Fitting an antibody to coenzyme PQQ synthesis protein D

How does a binder cover a surface that is greasy in some places and charged in others? Burying nonpolar groups generally pays, but taking water from a polar group is costly unless a new partner replaces it. Bacterial coenzyme PQQ synthesis protein D poses this problem across a patch of helices, strands and loops. Our binder is an antibody Fv, and each mutant is compared with the reference, the best design so far. All structures and binding effects here are computed predictions, not laboratory measurements.

Target sequence: MPLTPDARPALWRLARLDFDPVRGQRVLLYPEGAMLLNGTGAAILELCDGRRTLADIAGELGARYGGADLLADVTEYLNALEQREMVRDAR

Starting design: VH: EVQLVQSGAEVKKPGSSVKVSCKASGGSFRIYGISWVRQAPGQGLEWMGVIIALFRDINYAQKFQGRVTITADESTSTAYMELSSLRSEDTAVYYCARPQYGFNPGAADYWGQGTLVTVSS VL: NFMLTQPHSVSESPGKTVTISCTRSSGSIRSSYVQWYQQRPGSAPTTVIYENNKRPSGVPDRFSGSIDSSSNSASLTISGLKTEDEADYYCQSYDYSRKVAVFGGGTKLTVL

Structure prediction before any mutation:
Amino acid sequence: MPLTPDARPALWRLARLDFDPVRGQRVLLYPEGAMLLNGTGAAILELCDGRRTLADIAGELGARYGGADLLADVTEYLNALEQREMVRDAR
Amino acid sequence: EVQLVQSGAEVKKPGSSVKVSCKASGGSFRIYGISWVRQAPGQGLEWMGVIIALFRDINYAQKFQGRVTITADESTSTAYMELSSLRSEDTAVYYCARPQYGFNPGAADYWGQGTLVTVSS
Amino acid sequence: NFMLTQPHSVSESPGKTVTISCTRSSGSIRSSYVQWYQQRPGSAPTTVIYENNKRPSGVPDRFSGSIDSSSNSASLTISGLKTEDEADYYCQSYDYSRKVAVFGGGTKLTVL
């Protein structure tokens, strides 16, 4: 189900963010493997705590990056991960 | 749906420069890496570089270091690749690409239609 | 800085199975995910395998990917070959130390 601005994104219960020291890269770990993240992915997923809304996440990142309006960008990114069952709406 | 639409074919003389555009629509632009990949006639795919516009994170393949410049205009959702000091071996189709499935660096899932650049005297 | 080596060409009959190899020259094949792209004549490439062994939506399950640490290689396997599978196939991985993508040389698959 698509995430909306009022959704409260959280990582899948069996997924977690970590740092891969061999690759020097942030990763999303899950039982079947790892998904390597660029800086954008890491920044978004660090805020997916099930308590922030998607709109809150976008606003917080926008503030970090010069007041950019990132709602559409964050929505697209998180829905791509929701389709991969790595992110869910914790509401 | 995400679409990447590139500028039209160009014919260039040796020693000149070319700038190819890649306009993204139907999806986010500035948080994904936009890669440039070329393919000479009858040859394989050759990765040239990538930009992530939000972070201004740019990386080039060593072979093109000093000749390629990749830029982005967030207001128009357009990436550009400029290749200078053109030679006949730079004749190729130039593609832009963006990830969808793999979020790892270098993934290329949405591809532009390609831009033929012909370098001849 | 590593290279990915593929056979120049492979051929097989319709209905059979083909495996295309992708061997990494230095460092472990497991250090980075491998993607596989199909390119039909006159078209842009399309993804058939990502993250070593996953299929995008719409790619038939007769396409599969695997990794073998002992040979330091990735493989694309296509079973039940169809004439429309005739294409060029490229593997691709990422060099984290240089922050660049690396393509294999490509393999022309002929279905006879």
């Amino acid at each position: 189900m698509p995430l909306t601005p009022d959704a409260r994104p959280a990582l899948w219960r069996l997924a977690r963010l970590d740092f891969d020291p061999v690759r020097g890269q942030r990763v999303l770990l899950y039982p079947e493997g790892a998904m390597l993240l660029n800086g954008t992915g890491a920044a978004i997923l660090e805020l997916c705590d099930g308590r922030r809304t998607l709109a809150d996440i976008a606003g917080e990142l926008g503030a970090r990056y010069g007041g950019a309006d990132l709602l559409a960008d964050v929505t697209e990114y998180l829905n791509a991960l929701e389709q991969r069952e790595m992110v869910r709406d914790a509401r | 749906e995400v679409q990447l639409v590139q500028s039209g074919a160009e014919v260039k003389k040796p020693g000149s420069s070319v700038k190819v555009s890649c306009k993204a629509s139907g999806g986010s632009f500035r948080i994904y890496g936009i890669s440039w990949v070329r393919q000479a006639p009858g040859q394989g795919l050759e990765w040239m570089g990538v930009i992530i516009a939000l972070f201004r994170d740019i990386n080039y393949a060593q072979k093109f270091q000093g000749r390629v410049t990749i830029t982005a205009d967030e207001s128009t959702s357009t990436a550009y690749m400029e290749l200078s000091s053109l030679r006949s071996e730079d004749t190729a189709v130039y593609y832009c690409a963006r990830p969808q499935y793999g979020f790892n660096p270098g993934a290329a899932d949405y591809w532009g239609q390609g831009t033929l650049v012909t370098v001849s005297s | 800085n590593f290279m990915l080596t593929q056979p120049h060409s492979v051929s097989e009959s319709p209905g059979k199975t083909v495996t295309i190899s992708c061997t990494r020259s230095s460092g472990s094949i497991r250090s980075s995910y491998v993607q596989w792209y199909q390119q039909r004549p006159g078209s842009a490439p399309t993804t058939v395998i990502y993250e070593n062994n996953k299929r995008p939506s719409g790619v038939p399950d007769r396409f599969s990917g695997s990794i073998d640490s002992s040979s330091n290689s990735a493989s694309l396997t296509i079973s039940g070959l169809k004439t429309e599978d005739e294409a060029d196939y490229y593997c691709q991985s990422y060099d984290y130390s240089r922050k660049v993508a690396v393509f294999g040389g490509g393999t022309k698959l002929t279905v006879l």

Numbering runs sequentially along each chain, without an antibody scheme. Binder residues are marked VH or VL, and unmarked residues belong to the target.

What happens with VH I31Y, which puts an aromatic ring in CDR-H1? The starting design cannot be placed reliably on the target, so the isoleucine's contacts are unknown. The substitution is disfavored by the calculation. The mutant's placement is also uncertain, leaving no structural explanation.

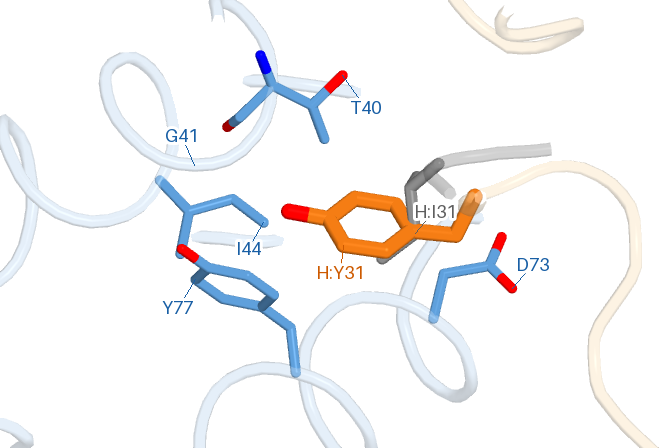
VH I31Y near Thr40, Gly41, Ile44, Asp73 and Tyr77, with the old side chain gray, the new one orange and target residues blue. Each close-up shows one of several predicted models, with close polar atoms joined by dashes; a bond that most other predictions lack is treated as absent in the text.

How does VH S28G/I52F fare together with VL R30E/S32R? These substitutions alter size and charge in CDR-H1, CDR-H2 and CDR-L1, again with no known contacts. The result is a predicted loss. No dependable binding mode emerges, and no single substitution can be blamed.

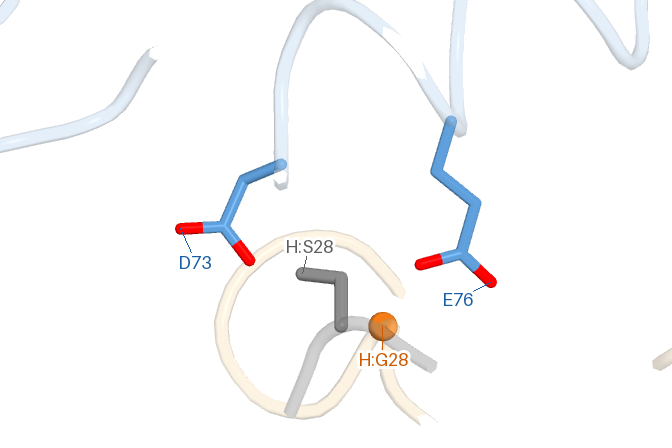
VH S28G beside the target's Asp73 and Glu76.

What about VH I31V/L54E, which shortens a CDR-H1 side chain and puts an acid in CDR-H2? Neither original residue has an established partner. The pair is predicted to weaken binding, and the structure remains too uncertain to say why.

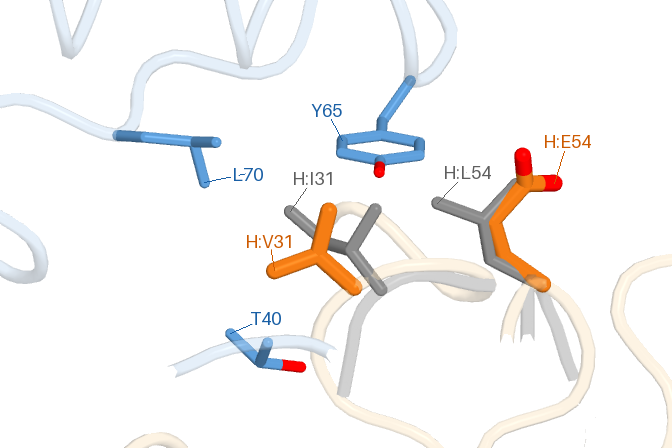
VH I31V/L54E near Thr40, Tyr65 and Leu70, with the old binder overlaid on the new pose.

Does it matter if VH F29L exchanges a CDR-H1 ring, its contacts likewise unknown, for a branched side chain? This mutant is favored by the calculation and becomes the reference. The complex now has a defined arrangement, yet VH Leu29 makes no lasting contact with the target. Its effect is presumably indirect, perhaps through the shape of the loop.

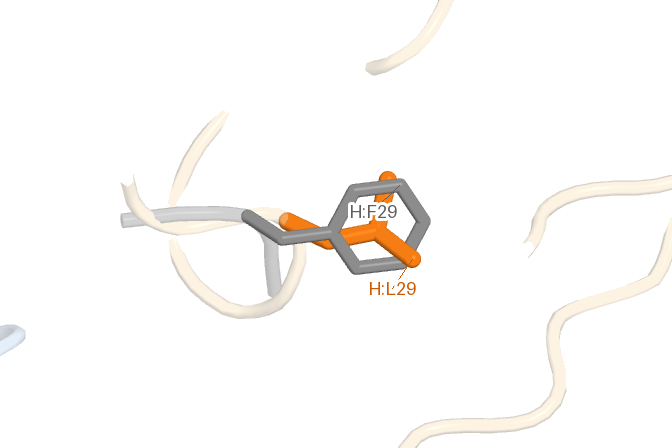
VH F29L, with no target residue close enough to draw.

What follows from VH G102P in CDR-H3 plus VL A101L in CDR-L3? Neither old residue consistently touches the target. The answer is a large predicted gain, and both substitutions are carried forward.

The binder shifts, and VH Pro102 rests against Tyr77 and Ala80, while VL Leu101 stays out of contact. VH Arg30 and VH Leu54 now lean on Asp73, and VH Ile31 on Glu76, although CDR-H1 loses hydrogen bonds to Asp73 and the Asp69 backbone. Proline may stiffen its loop while offering the target helix a small nonpolar surface, but its share of the gain is not isolated.

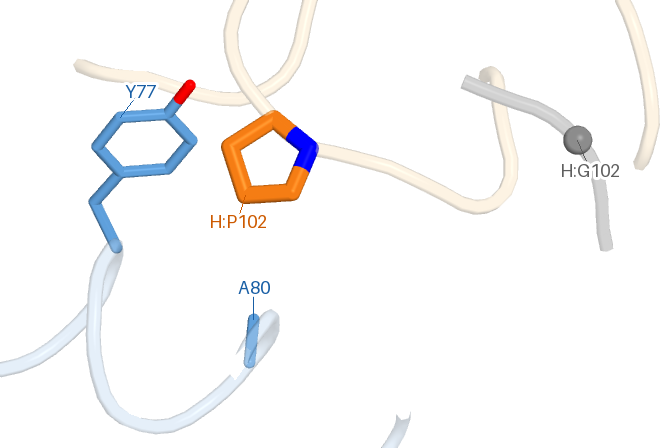
VH G102P with Tyr77 and Ala80, the old binder overlaid on the new pose.

What does VH Y32T do, given that this CDR-H1 tyrosine only grazes Glu76 and Ala80? It is predicted to weaken binding greatly. The binder moves, leaving the threonine brushing Asn38. CDR-H1 picks up hydrogen bonds, but VH Ile31 leaves Glu76, VH Leu54 leaves Asp73 and VH Phe55 leaves Leu70. The ring may help position its neighbors despite touching little of the target itself.

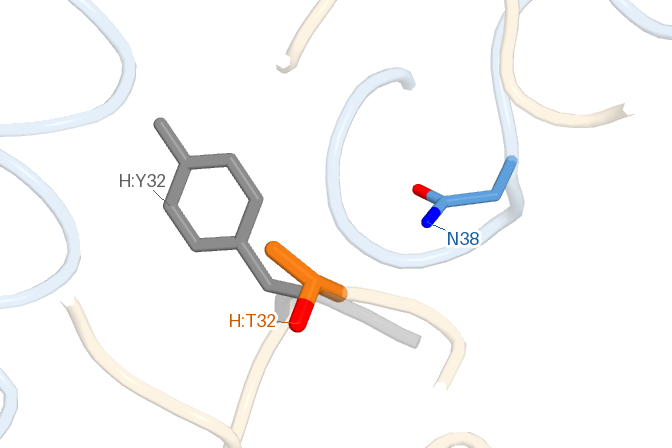
VH Y32T near Asn38, with the old binder superimposed on the new pose.

Suppose VH L29F restores the original phenylalanine while VL R30A/R98S/V100T replaces two arginines and a valine: what then? None of the outgoing residues has a stable target contact. The combination is favored by the calculation and becomes the reference.

The incoming residues make no such contact either. Elsewhere, hydrogen bonds form from VH Ser28 to Asp73, VH Arg30 to the Asp69 backbone and VH Tyr32 to Glu76, while some packing is lost, including VH Pro102 against Ala80. Altered loop shape or lower positive charge could be responsible. Evidently the design can do without leucine at VH position 29 in this background.

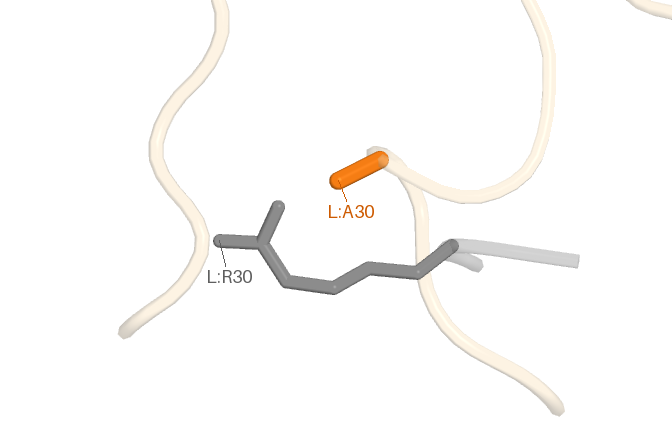
VL R30A, with no target residue within drawing range.

How does the interface respond to VH D57L, at a CDR-H2 aspartate that hydrogen-bonds to Asn38? A large predicted loss follows. Leucine cannot make that bond and merely skims Thr40. VH Tyr101 also loses its packing against Met35 and Ala80, and VH Phe103 against Ile44, suggesting that the polar link helps keep CDR-H3 seated.

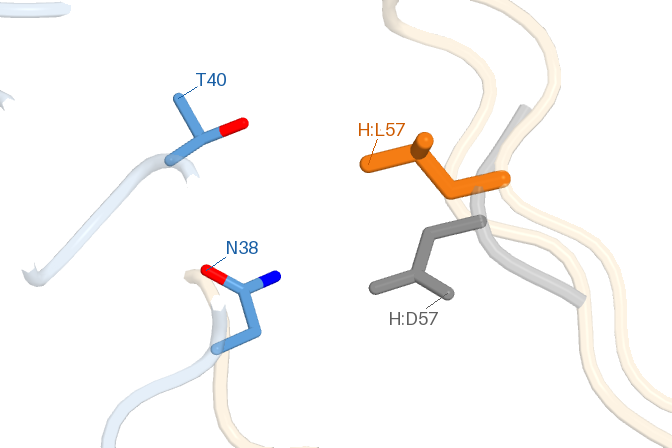
VH D57L with the target's Asn38 and Thr40.

What if VH P102F puts an aromatic ring where proline lies against Tyr77? The calculation strongly disfavors it. Phenylalanine reaches Tyr77, Ala80 and Leu81, but the binder shifts, separating VH Asp57 from Asn38 and VH Tyr101 from Met35. Extra bulk, or the loss of proline's rigidity, probably costs more than the added contact returns.

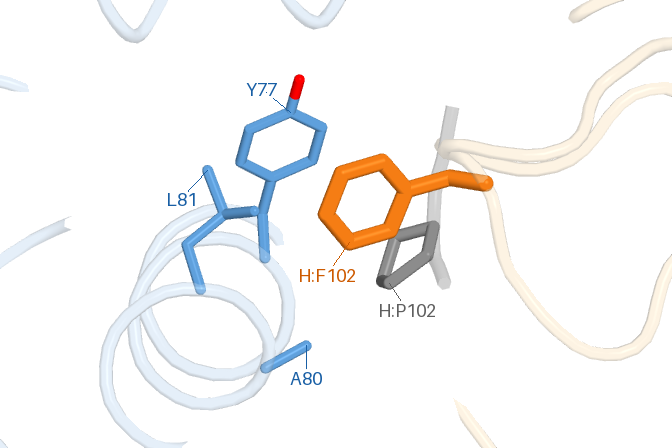
VH P102F alongside Tyr77, Ala80 and Leu81.

How does VH I31M/Y32V/F55M/D57E compare? In the reference, VH Ile31 touches Asp73 and Glu76, VH Tyr32 bonds to Glu76, VH Phe55 covers Thr40, Tyr65 and Leu70, and VH Asp57 bonds to Asn38. This mutant brings a large predicted loss.

In the altered pose, VH Met31 meets Thr40, Ile44, Leu70 and Asp73, and VH Met55 meets Gly39, Thr40 and Tyr65. The valine and glutamate find no steady partners, and the backbone hydrogen bond between VH Phe103 and Asn38 disappears. The new packing seems not to repay the lost bonds, though individual effects cannot be separated.

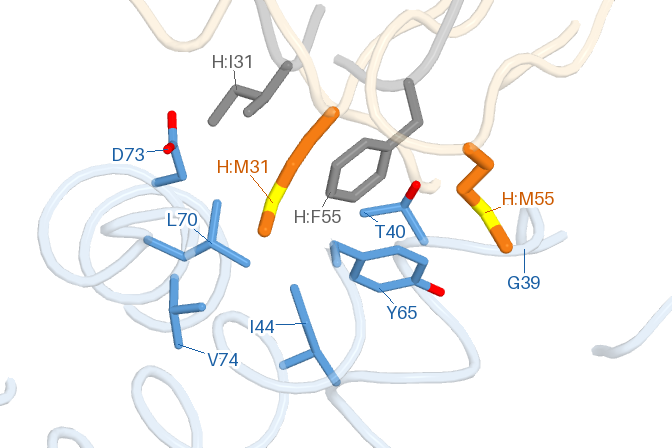
VH I31M/F55M among Gly39, Thr40, Ile44, Tyr65, Leu70, Asp73 and Val74.

What is the effect of VH Y32G, now that the tyrosine both lies against Glu76 and hydrogen-bonds to it? Binding is predicted to weaken sharply. Glycine holds no contact, and although VH Ile31 engages Asn38 and Thr40, it leaves Glu76, and VH Asp57 loses its bond to Asn38. Together with the threonine and valine mutants, this suggests that the tyrosine helps keep the loops aligned on the target.

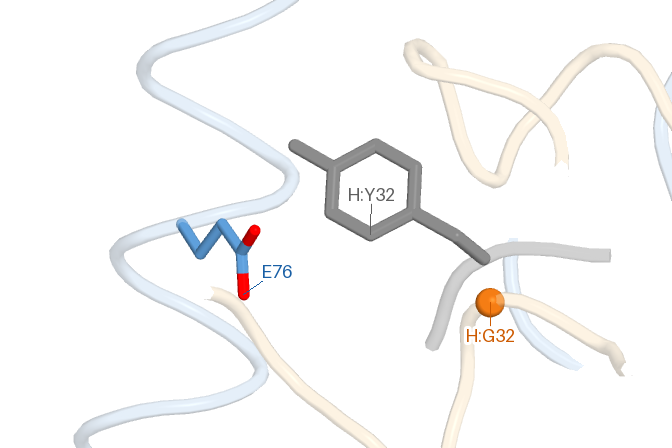
VH Y32G next to the target's Glu76.

And VH R30Y? This arginine forms a salt bridge with Asp73 and a hydrogen bond to the Asp69 backbone. The mutant is heavily disfavored by the calculation. Tyrosine settles against Ala68, Leu70 and Asp73 as the binder moves, and again VH Asp57 loses Asn38 and VH Tyr101 loses Met35. A neutral ring appears to be a poor substitute for a positive charge beside these acids.

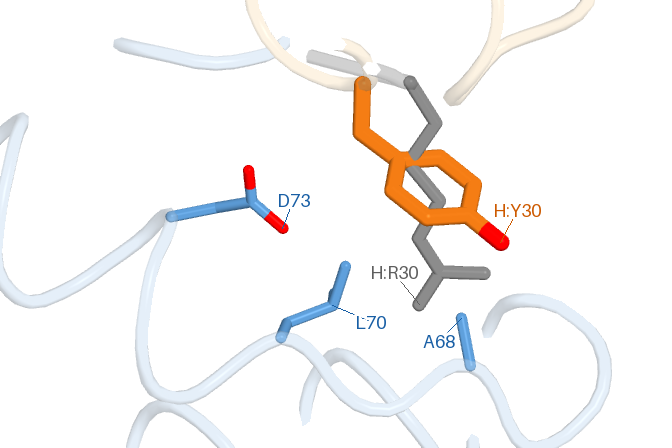
VH R30Y near Ala68, Leu70 and Asp73, with the old binder overlaid on the new pose.

What comes of VH S28E/F103Y/G106L with VL Y94F? VH Ser28 hydrogen-bonds to Asp73 and, through its backbone, Glu76. VH Phe103 nestles among Asn38, Thr40, Gly41, Ile44 and Tyr77, while VL Tyr94 rests on Leu36, which VH Gly106 just reaches. The predicted loss is large.

The binder is displaced, and none of the new residues keeps a stable target contact. Glutamate may be repelled by the acidic helix, and the added hydroxyl may not fit where phenylalanine sits, but neither is tested alone.

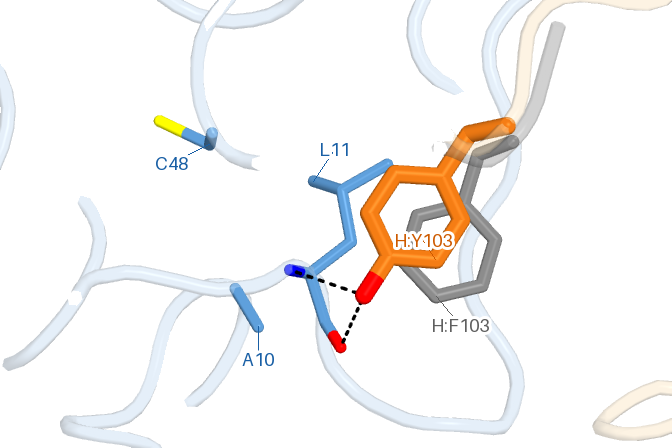
VH F103Y with Ala10, Leu11 and Cys48, the old binder superimposed on the new pose.

Where does VH I31F/Y101F/P102A with VL Y33F lead? VH Ile31 contacts Asp73 and Glu76, and VH Pro102 contacts Tyr77. VH Tyr101 lies against Met35, Ala80 and Arg84, hydrogen-bonding to Arg84, while VL Tyr33 lies against Tyr30, Gly33 and Ala34, hydrogen-bonding to Tyr30. The set is predicted to weaken binding substantially.

As the pose changes, VH Phe31 spreads over Thr40, Ile44, Leu70, Asp73 and Val74, and VH Ala102 retains Tyr77. However, VH Phe101 only grazes Arg84, and VL Phe33 only Ala34. The missing hydroxyls are plausible culprits, as is the bulkier CDR-H1.

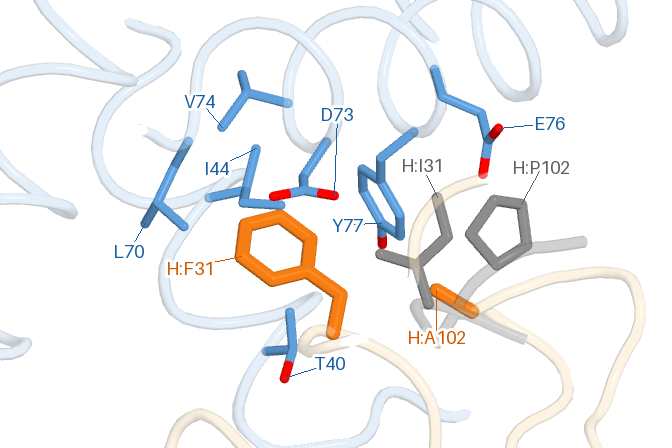
VH I31F/P102A amid Thr40, Ile44, Leu70, Asp73, Val74, Glu76 and Tyr77.

How does VH G27Y do when paired with VL Y94F? The glycine lightly touches Glu76, and the tyrosine sits against Leu36. This pair is strongly disfavored by the calculation. VL Phe94 keeps Leu36 and VH Tyr27 finds no steady partner, but VH Ser28 loses its bond to Asp73 and VH Arg30 its bond to the Asp69 backbone. Replacing glycine may distort CDR-H1, though a cost from removing the VL hydroxyl cannot be excluded.

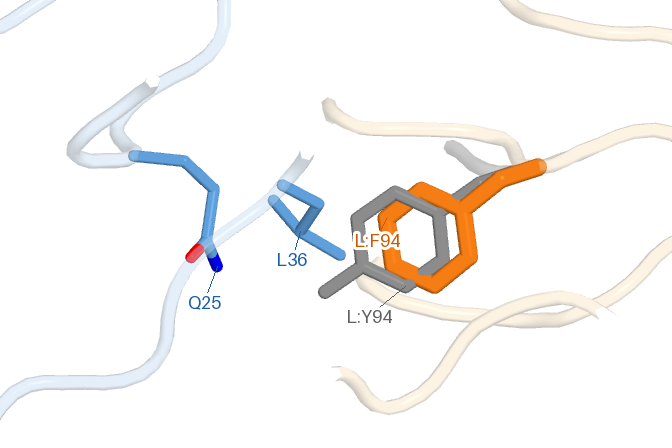
VL Y94F with the target's Gln25 and Leu36.

The best design overall carries VH G102P and VL R30A/R98S/V100T/A101L, with VH Phe29 restored. It shows a large predicted gain over the start and has a confidently modelled interface.

Final design: VH: EVQLVQSGAEVKKPGSSVKVSCKASGGSFRIYGISWVRQAPGQGLEWMGVIIALFRDINYAQKFQGRVTITADESTSTAYMELSSLRSEDTAVYYCARPQYPFNPGAADYWGQGTLVTVSS VL: NFMLTQPHSVSESPGKTVTISCTRSSGSIASSYVQWYQQRPGSAPTTVIYENNKRPSGVPDRFSGSIDSSSNSASLTISGLKTEDEADYYCQSYDYSSKTLVFGGGTKLTVL

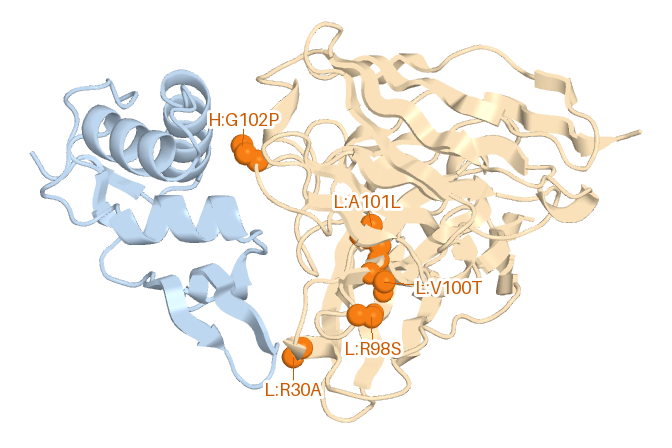
The whole final complex, with the target pale blue, the binder pale orange and side chains that differ from the start as orange spheres.

What does this target want? At the center, the predictions favor a largely nonpolar CDR-H3: VH Phe103 against Ile44 and Tyr77 with its backbone bonded to Asn38, compact VH Pro102 on Tyr77, and VH Pro105 on Leu36 and Leu37. In CDR-H2, hydrophobic VH Leu54 and VH Phe55 cover Leu70, while VH Asp57 gives Asn38 a short polar partner.

Along the acidic stretch of Asp69, Asp73 and Glu76, they favor hydrogen-bond donors and a positive charge, supplied by VH Ser28, VH Arg30 and VH Tyr32, with VH Ile31 packed alongside. Tyrosines suit the remaining surface: VH Tyr101 bonds to Arg84, which also pairs with VL Glu51, VL Tyr33 bonds to Tyr30, and VL Tyr94 and VL Tyr96 cover Leu36.

The predictions argue against shrinking VH Tyr32, putting a bulky ring at VH position 102, or trading VH Arg30 or VH Asp57 for a greasier side chain. Extra contact at one position is a poor bargain in these models when it pulls the rest of the interface out of place.